The target is a bacterial molybdate ABC transporter substrate-binding protein, which captures molybdate for import into the cell. The starting nanobody sits on a helical stretch near its C-terminus.

Target sequence: MKVEATFSSTGNLYSQIKNGAPYDVFLSADEERPEILQKEGWTHGTFIYARGQAILWSANPSFCKAPTWQEALKNDRIKKIAIANTVTAPYGTAAMTALRKSGQWDALQSKLVIAQSIAQSFQYASTESVDAGFCALSAASTPEGRKGCFFRIPEAPDIVQAGCVAKNAKNSKAAELLSVFLMSDHAAQIKKKYGYR

Starting nanobody: QVQLQESGGGLVQAGGSLRLSCAASGTDFSISVFGWYRQAPGKERELVASITGDGKTKYADSVKGRFTISRDNAKNTVYLQMNSLKPEDTAVYYCAVLDIREGPSLRFGFYWGQGTQVTVSS

Here is the predicted structure of the unmutated complex.
């Protein structure tokens, strides 16, 4: 018997679960939706499976010669900076939090290019449609991401990614072992390989 | 093909001990997660103990301190040492594995053994 798991956008995943999609385990980009589904009785076994990290990425290696990400953004040659939607996207919210902490949020408003998703933010930066982009650390591990440079952003909170087990799923026993795996050292090594913690 | 073979079940008096074995083939023993489940008559199967490929263990509250799950990588075998057995431990015990296939993405398979009866008499 195979365990059927899916990873999807948070909105699509939430709708699929409530409409009875045939998956046993759901992996969400945030912890809010799995907790809501559990409170509503659709799922059980909410668990954190990964923590994503925001970075500031550029296709231009000279961008990362600045001593810090904050200093890199002060360069007048930087005209456009991609960011995921700061209201609807957890990575966008995390980047905004970091920009507010550094005192740069208001000053950078005219340079921000709002992306619909963290993937689109990286697409803008990697195609050089913008000068730099706030991205997921996982993007830096891709072939395209390795062609550029990046700063880590310690001031940005982690993006908590949670999963849940469908209530009455045929494979609920398997999902118990999956949650155990996700806490193992082997899973931690896989998470680090792909830019998660 | 993943196969699990349990052994070591039987009849034992309360307070006694048994050791169950689960021999595994067709899975990467070093990364796959094993669990011992039990099913008492008229009840759902419940997870009793689990062990990761790197040796991290977890136990149901009802068996903590009495049961120990362990592994022998050389024999591709997982064990359940059951001490201080009680009549309520009477059940069919099933080995299970979450078979983990690493590639461009992780893929999972879940497999049951045939089960072995444990009967604890008062």
């Amino acid at each position: 018997m195979k365990v059927e798991a899916t990873f999807s956008s948070t909105g699509n995943l939430y709708s699929q679960i409530k409409n009875g999609a045939p998956y046993d385990v759901f992996l969400s980009a945030d912890e809010e939706r799995p907790e809501i589904l559990q409170k509503e009785g659709w799922t059980h076994g909410t668990f954190i499976y990964a923590r994503g990290q925001a970075i500031l990425w550029s296709a231009n290696p000279s961008f990362c010669k600045a001593p810090t990400w904050q200093e890199a953004l002060k360069n007048d040659r930087i005209k456009k900076i991609a960011i995921a939607n700061t209201v609807t996207a957890p990575y966008g919210t995390a980047a905004m939090t970091a920009l507010r902490k550094s005192g740069q949020w208001d000053a950078l408003q005219s340079k921000l290019v709002i992306a619909q998703s963290i993937a689109q933010s990286f697409q803008y930066a990697s195609t050089e449609s913008v000068d730099a982009g706030f991205c997921a650390l996982s993007a830096a591990s891709t072939p395209e991401g390795r062609k550029g440079c990046f700063f880590r952003i310690p001031e940005a909170p982690d993006i908590v990614q949670a999963g849940c087990v469908a209530k009455n799923a045929k494979n609920s026993k398997a999902a118990e072992l999956l949650s155990v795996f996700l806490m193992s050292d082997h899973a931690a090594q896989i998470k680090k390989k792909y830019g998660y913690r | 093909q993943v196969q699990l073979q349990e052994s070591g079940g039987g009849l034992v008096q309360a307070g006694g001990s048994l050791r169950l074995s689960c021999a595994a083939s067709g899975t990467d023993f070093s990364i796959s997660v094993f669990g011992w489940y039990r099913q008492a008559p008229g009840k759902e199967r419940e997870l009793v103990a689990s062990i990761t490929g790197d040796g991290k263990t977890k136990y149901a509250d009802s068996v903590k301190g009495r049961f120990t799950i362990s592994r022998d990588n050389a024999k591709n075998t997982v064990y359940l040492q059951m001490n201080s057995l009680k009549p309520e431990d009477t059940a069919v015990y099933y080995c299970a594995v979450l078979d983990i296939r690493e590639g461009p993405s992780l893929r999972f398979g879940f497999y049951w053994g045939q089960g072995t009866q444990v009967t604890v008499s008062s």

Numbering runs sequentially along each chain and follows no antibody scheme. All structures and effects described here come from a model's predictions of the interface, and none is measured.

At the outset, the binder's CDRs and framework cover a hydrophobic patch formed by target Leu177, Leu178, Val180 and Phe181, flanked by Lys173 on one side and Asp185 and His186 on the other. Each mutant is compared with the template, the best design up to that point.

## Asp54, Phe108 and Phe110

The first mutant changes binder Asp54 to Leu, Phe108 to Asp and Phe110 to Leu. Asp54 in CDR2 hydrogen-bonds to the backbone of target Asp185, despite their like charges. In CDR3, Phe108 rests on target Leu178 and Phe181, while Phe110 covers Lys173, Ala174 and Leu177.

Computed binding goes down, and the model cannot place the binder reliably. Putting a carboxylate against the hydrophobic patch is a plausible cost, though the three effects cannot be separated.

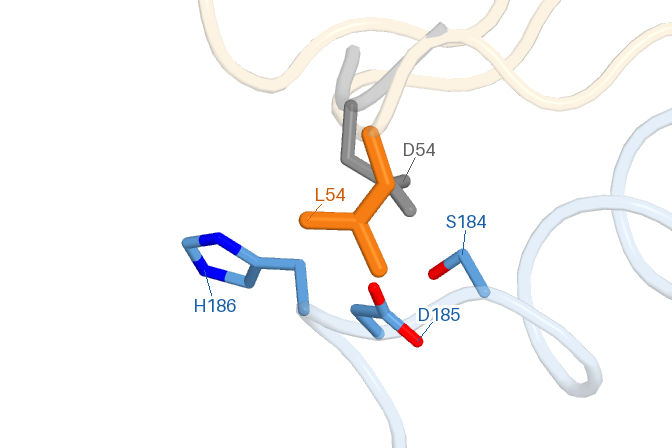
Binder Asp54 to Leu near target Ser184, Asp185 and His186, with the old side chain gray, the new one orange and target residues blue. Each close-up shows one of several predicted models, with close polar atoms joined by dashes; the discussion ignores those that don't recur across predictions.

## Gly35 and Pro104

Next come binder Gly35 to Glu and Pro104 to Ile. Gly35 in CDR1 just grazes target Leu177, and Pro104 in CDR3 has no consistent partner.

This is a poorer predicted binder, with no dependable pose. A charge beside the leucine may be unwelcome, or the loop may need the proline's rigidity.

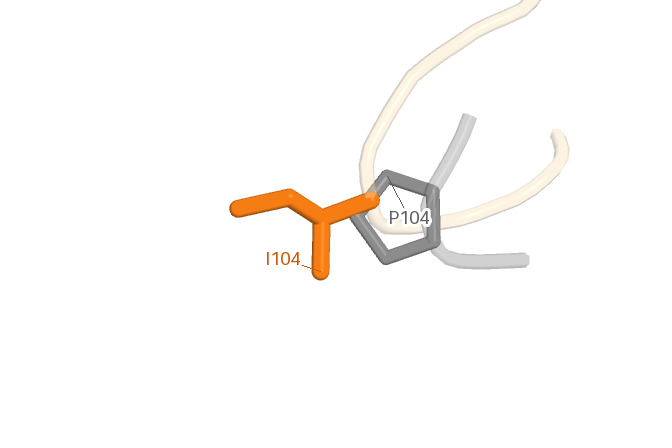
Binder Pro104 to Ile, with no target residue near enough to draw.

## Gly35 and Tyr111

Here binder Gly35 goes to Phe and Tyr111 to Glu. The glycine lies at the edge of target Leu177, and the CDR3 tyrosine brushes target Met1.

Predicted affinity is lower and the docking uncertain. Both a charged and a hydrophobic residue at 35 have now appeared in poorer mutants, which suggests limited room, although each had an accompanying edit.

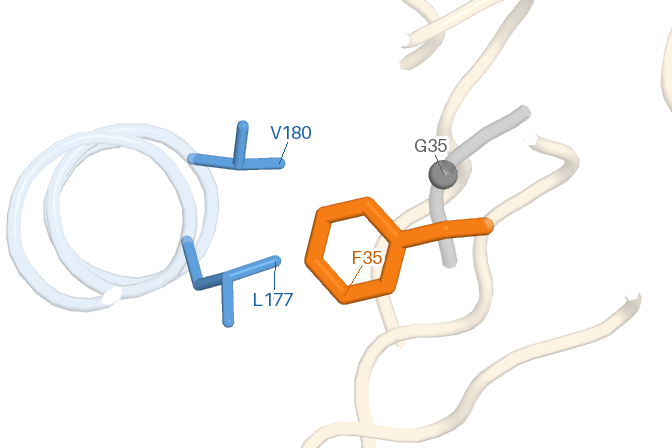
Binder Gly35 to Phe beside target Leu177 and Val180.

## Ile31 and Ser50

This mutant pairs binder Ile31 to Leu in CDR1 with Ser50 to Gly in CDR2. The original side chains lie against target His186 and Val180, respectively.

Computed binding is essentially unchanged, so the template stays. Leu31 keeps the histidine contact, Gly50 hardly reaches Val180, and binder Leu47 leaves target Leu177. Those lost contacts appear to matter little.

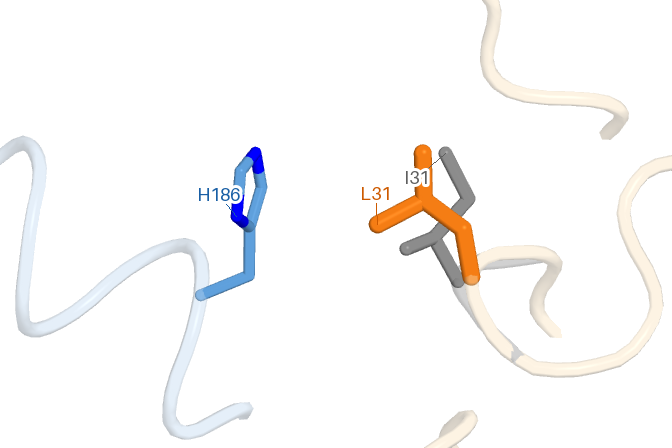
Binder Ile31 to Leu next to target His186.

## Glu102

Binder Glu102 to Leu is a single edit in CDR3, where the glutamate only skims target His186 and Ile190.

The modelled interface improves, and this mutant becomes the template. Leu102 packs against target Tyr194, whose ring probably suits a nonpolar neighbour better than a carboxylate that is costly to desolvate. Other contacts shift as well: binder Ile31 moves its packing from target His186 to Ile190, binder Thr52 and Asp54 settle against His186, and binder Val33 loses target Leu177 and Val180.

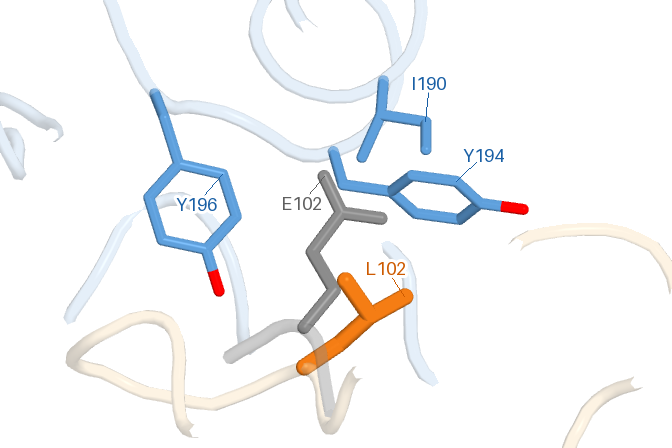
Binder Glu102 to Leu among target Ile190, Tyr194 and Tyr196.

## Pro104 and Gly109

Binder Pro104 goes to Gly and Gly109 to Ser, both in CDR3. In the current template the proline nestles against target Tyr91, Ile118 and Ala136, with a backbone hydrogen bond to Tyr91. Gly109 is marginally in touch with target Phe7.

The modelled interface deteriorates. Gly104 holds no lasting contact, Ser109 merely brushes target Met1 and Lys2, and binder Ile31 slips from target Ile190 toward Phe181 and His186. Losing the proline's packing and stiffness is the likeliest explanation, though the serine may contribute.

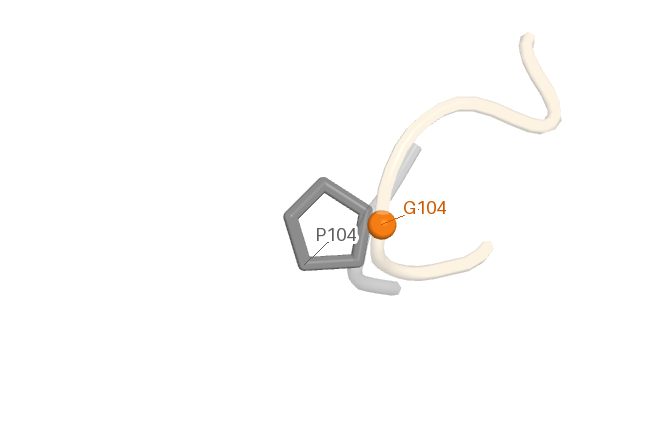
Binder Pro104 to Gly, with no target residue within drawing range.

## Ser105

The only edit is binder Ser105 to Glu, at a CDR3 position that leans on target Gln161.

Predicted affinity is much lower, and no reliable complex emerges. The longer, charged side chain might disturb how the loop seats in this template, but there are no trustworthy contacts to show it.

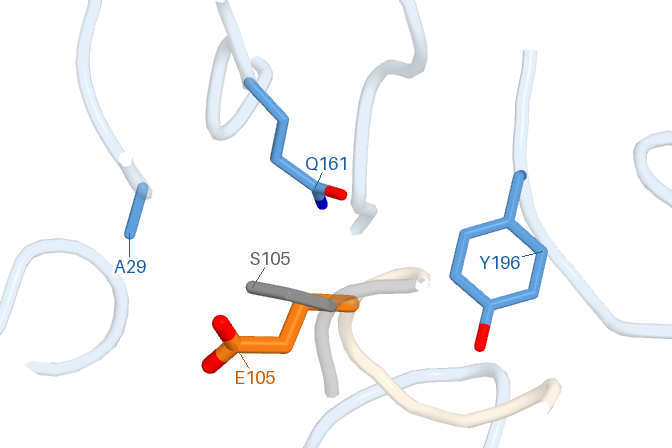
Binder Ser105 to Glu near target Ala29, Gln161 and Tyr196.

## Ser30 and Ile31

Two CDR1 neighbours change, binder Ser30 to Asp and Ile31 to Met. Ser30 grazes target His186, while Ile31 hydrogen-bonds to that histidine through its backbone and rests its side chain on target Ile190.

Computed binding goes down and the pose is uncertain. Flexible methionine may fit Ile190 less snugly than a branched residue, or the added charge may be responsible.

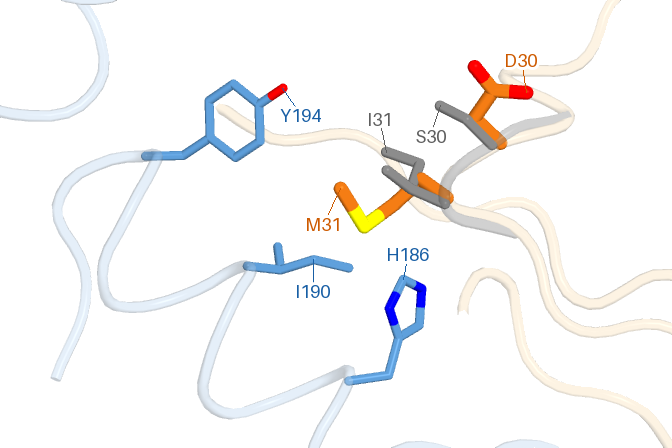
Binder Ile31 to Met and Ser30 to Asp beside target His186, Ile190 and Tyr194.

## Lys56 and Ser105

Binder Lys56 to Glu is combined with Ser105 to Glu. The CDR2 lysine formed a salt bridge with target Asp185 in the starting design but has no stable partner in the template. Ser105 touches target Gln161.

The result is a better predicted binder, and both edits are carried forward. Glu56 lies against target Ser184 and hydrogen-bonds to the backbone of Asp185, which may outweigh the nearby like charge. Glu105 contacts target Phe7 and Gln161. Binder Phe110 also gains target Glu4, and binder Tyr111 gains target Met1 and Val3.

Since Ser105 to Glu did so poorly alone, the edit at 56 makes the difference between those two mutants. Whether Glu105 helps or is merely tolerated here remains open.

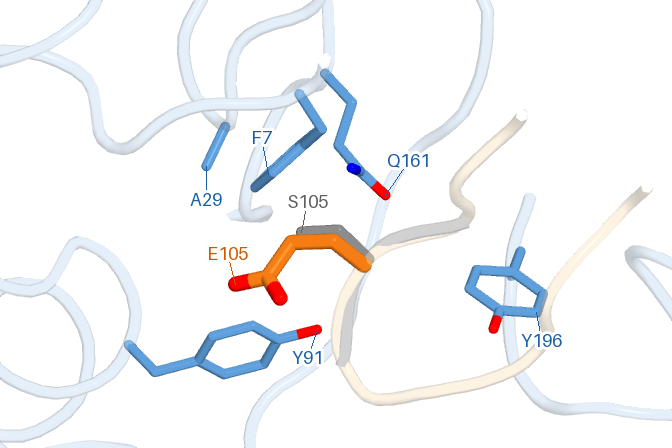
Binder Ser105 to Glu amid target Phe7, Ala29, Tyr91, Gln161 and Tyr196.

## Ile31 and Gly53

This mutant takes binder Ile31 to Leu and Gly53 to Ser. Ile31 has its backbone bond to target His186 and its packing on Ile190, and Gly53 in CDR2 lightly touches His186.

The modelled interface deteriorates sharply. Leu31 contacts target Phe181, His186 and Ile190 but lacks the hydrogen bond, and Ser53 adds nothing. Farther away, binder Pro104 loses its packing on target Tyr91 and Ala136, and binder Phe110 loses target Glu4. Leu31 was tolerated earlier, so I suspect that a side chain at 53 nudges the binder out of position.

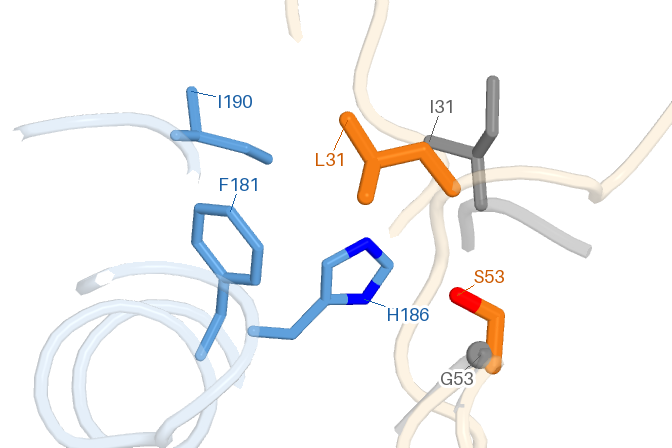
Binder Ile31 to Leu and Gly53 to Ser near target Phe181, His186 and Ile190.

## Ile31, Lys58 and Asp99

The edits are binder Ile31 to Leu, Lys58 to Val and Asp99 to Glu. Ile31 engages target His186 and Ile190 as before, Lys58 in CDR2 grazes target Met183, and Asp99 in CDR3 makes no regular contact.

Computed binding goes up, and all three edits enter the template. Leu31 sits on Ile190, while Val58 and Glu99 stay clear of the target. Binder Leu47 gains packing on target Glu176, binder Tyr37 loses a hydrogen bond to it, and binder Tyr111 leaves target Met1. These contacts do not explain the gain, but Leu31's presence strengthens the suspicion about Ser53.

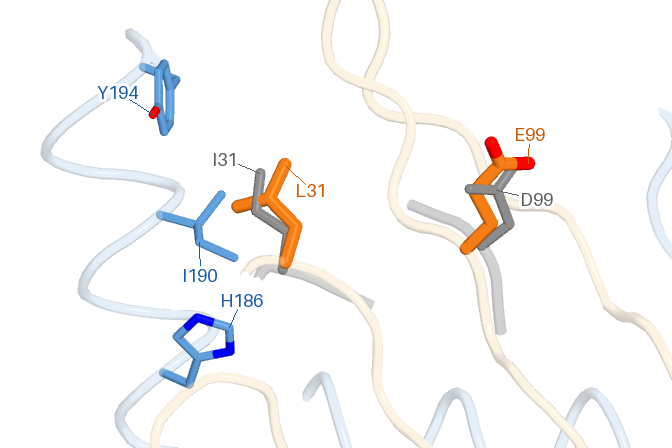
Binder Ile31 to Leu and Asp99 to Glu, shown with target His186, Ile190 and Tyr194.

## Leu31 and Leu102

Two reversions follow, binder Leu31 to Ile and Leu102 to Glu. The leucines cover target Ile190 and Tyr194, respectively.

This is a far poorer predicted binder, without a credible pose. Ile31 served in earlier templates and Leu102 helped on its own, so restoring the charge at 102 probably accounts for most of the loss.

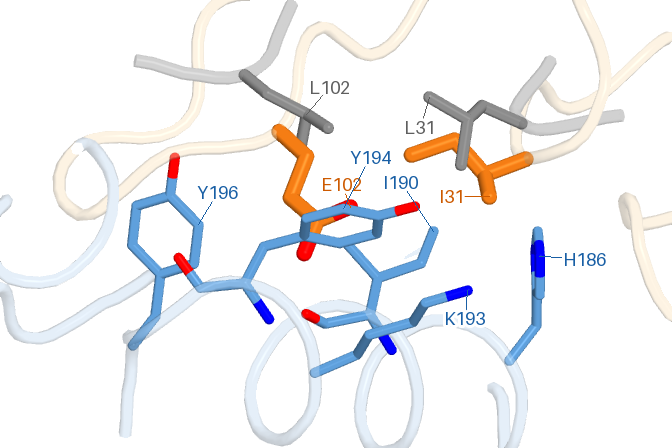
Binder Leu102 to Glu and Leu31 to Ile near target His186, Ile190, Lys193, Tyr194 and Tyr196.

## Pro104

Binder Pro104 to Val replaces the residue that sits among target Tyr91, Ile118 and Ala136 and hydrogen-bonds to Tyr91 through its backbone.

Computed binding goes down steeply, and the placement becomes unreliable. Valine is similar in size and also hydrophobic, so the proline ring's shape and hold on the backbone seem to be what count. The poorer mutants carrying Ile or Gly here fit that reading.

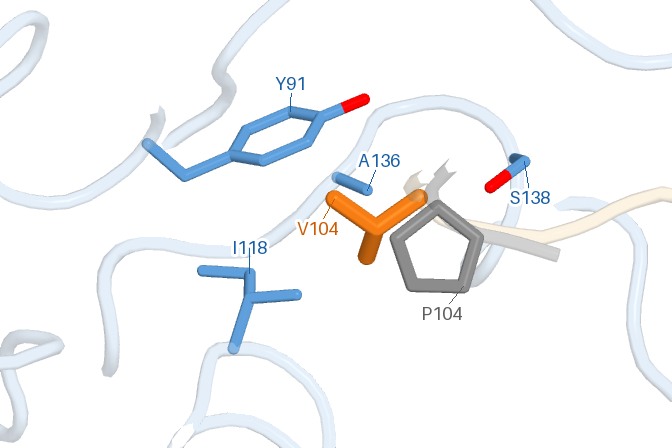
Binder Pro104 to Val among target Tyr91, Ile118, Ala136 and Ser138.

## Glu56 and Phe110

Here binder Glu56 becomes Arg and Phe110 becomes Leu. Glu56 lies against target Ser184 and Asp185 and hydrogen-bonds to the backbone of Asp185 and His186. Phe110 spans target Thr6, Phe7, Lys173, Ala174 and Leu177.

Predicted affinity is far lower, with no convincing pose. Arginine might seem a natural partner for Asp185, but it cannot accept hydrogen bonds from backbone amides as a carboxylate can. Leucine also offers less surface than phenylalanine, so either edit could be responsible.

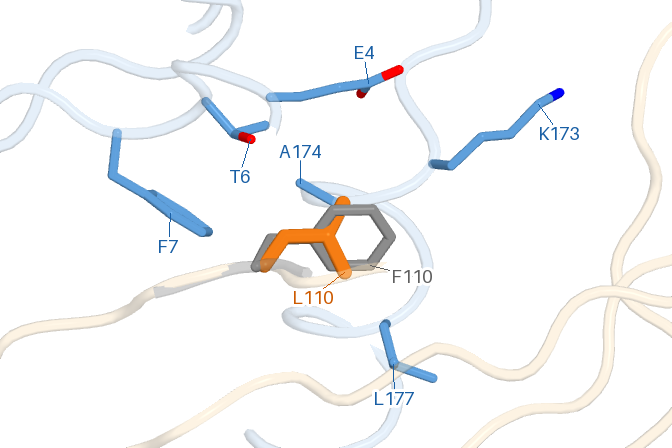
Binder Phe110 to Leu near target Glu4, Thr6, Phe7, Lys173, Ala174 and Leu177.

## Tyr111

Binder Tyr111 to Lys alters a residue that has no persistent target contact in this template.

The modelled interface deteriorates markedly. Lys111 likewise stays off the target, and binder Phe108 loses target Phe7. That hardly explains so large an effect, but the tyrosine may support the conformation of CDR3, which would also fit the poorer Glu111 mutant.

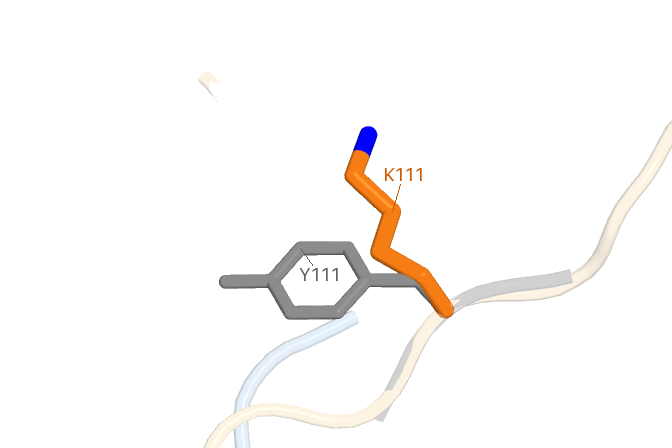
Binder Tyr111 to Lys, with no target residue close enough to show.

## Gly35

Binder Gly35 to Asn adds a small polar side chain where the glycine just reaches target Leu177.

The mutant is a much poorer predicted binder. Asn35 makes no stable target contact, so the contacts offer little explanation. Taken with Glu and Phe, it suggests that a side chain here crowds the binder's own residues or disturbs their arrangement.

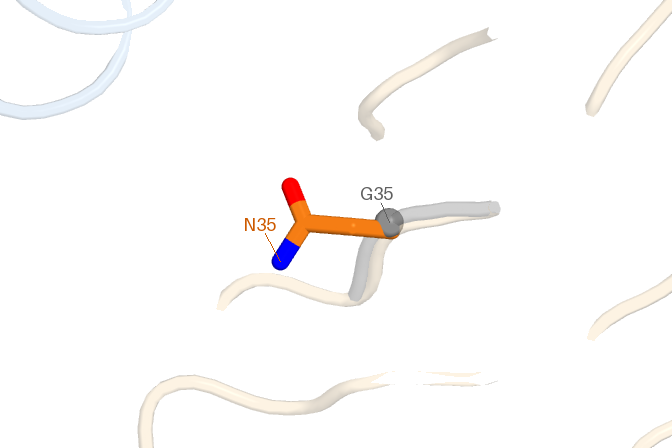
Binder Gly35 to Asn, with no target residue in range.

## Gly53, Leu102 and Phe110

This mutant changes binder Gly53 to Ala, Leu102 to Ile and Phe110 to Ile. Gly53 now makes a backbone hydrogen bond to target His186, Leu102 rests on target Tyr194, and Phe110 bridges target Thr6 and Phe7 to Lys173, Ala174 and Leu177.

Predicted affinity is lower, and the template stays. Ile102 retains Tyr194, but Ile110 keeps only Ala174, and Ala53 loses the hydrogen bond. Binder Leu31 gains a backbone bond to His186, while binder Arg45 loses one to Lys173. The changes at 53 and 110 look the more costly, though neither is isolated.

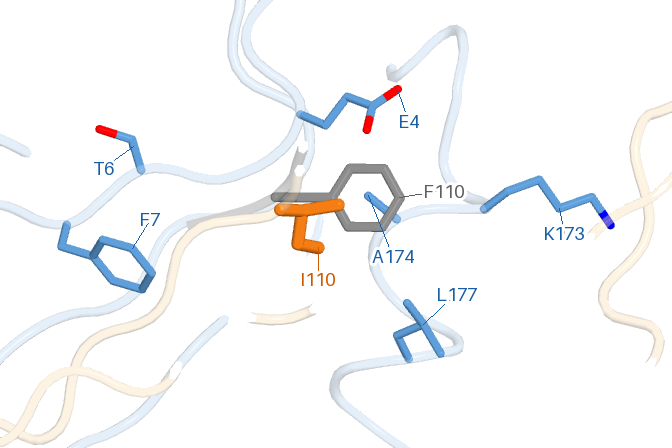
Binder Phe110 to Ile beside target Glu4, Thr6, Phe7, Lys173, Ala174 and Leu177.

## The resulting design

The best design carries Ile31 to Leu, Lys56 to Glu, Lys58 to Val, Asp99 to Glu, Glu102 to Leu and Ser105 to Glu. It is a far better predicted binder than the starting nanobody, with a confidently modelled interface.

Final sequence: QVQLQESGGGLVQAGGSLRLSCAASGTDFSLSVFGWYRQAPGKERELVASITGDGETVYADSVKGRFTISRDNAKNTVYLQMNSLKPEDTAVYYCAVLEIRLGPELRFGFYWGQGTQVTVSS

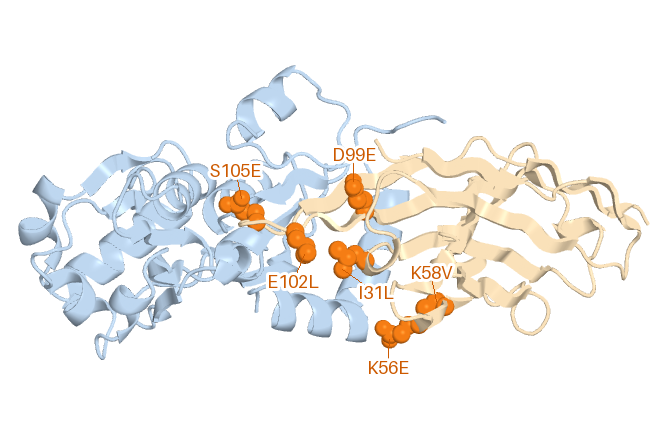
The final complex, with the target pale blue, the binder pale orange and the side chains that differ from the start as orange spheres.

## What the target wants

The predictions favor broad hydrophobic coverage of target Phe7, Leu177, Leu178 and Phe181, supplied by binder Val33, Leu98 and Ile100 and the aromatic rings of Phe108 and Phe110. They also favor branched aliphatic residues at binder 31 and 102, against target Ile190 and Tyr194, with the clearest evidence for Leu102.

Binder Pro104 fits among target Tyr91, Ile118 and Ala136, and its neighbours Gly103 and Leu106 anchor CDR3 through backbone hydrogen bonds. Around target Asp185 and His186, the favored arrangement is Gly53 with Glu56, whose hydrogen bonds to the target backbone appear to matter more than charge pairing. Framework Tyr37, Arg45 and Trp112 hold target Lys173.

The predictions argue against side chains at binder 35 and probably 53, a return to glutamate at 102, smaller residues at 110, and replacing Pro104 or Tyr111. Glu105 is supported only in the company of Glu56.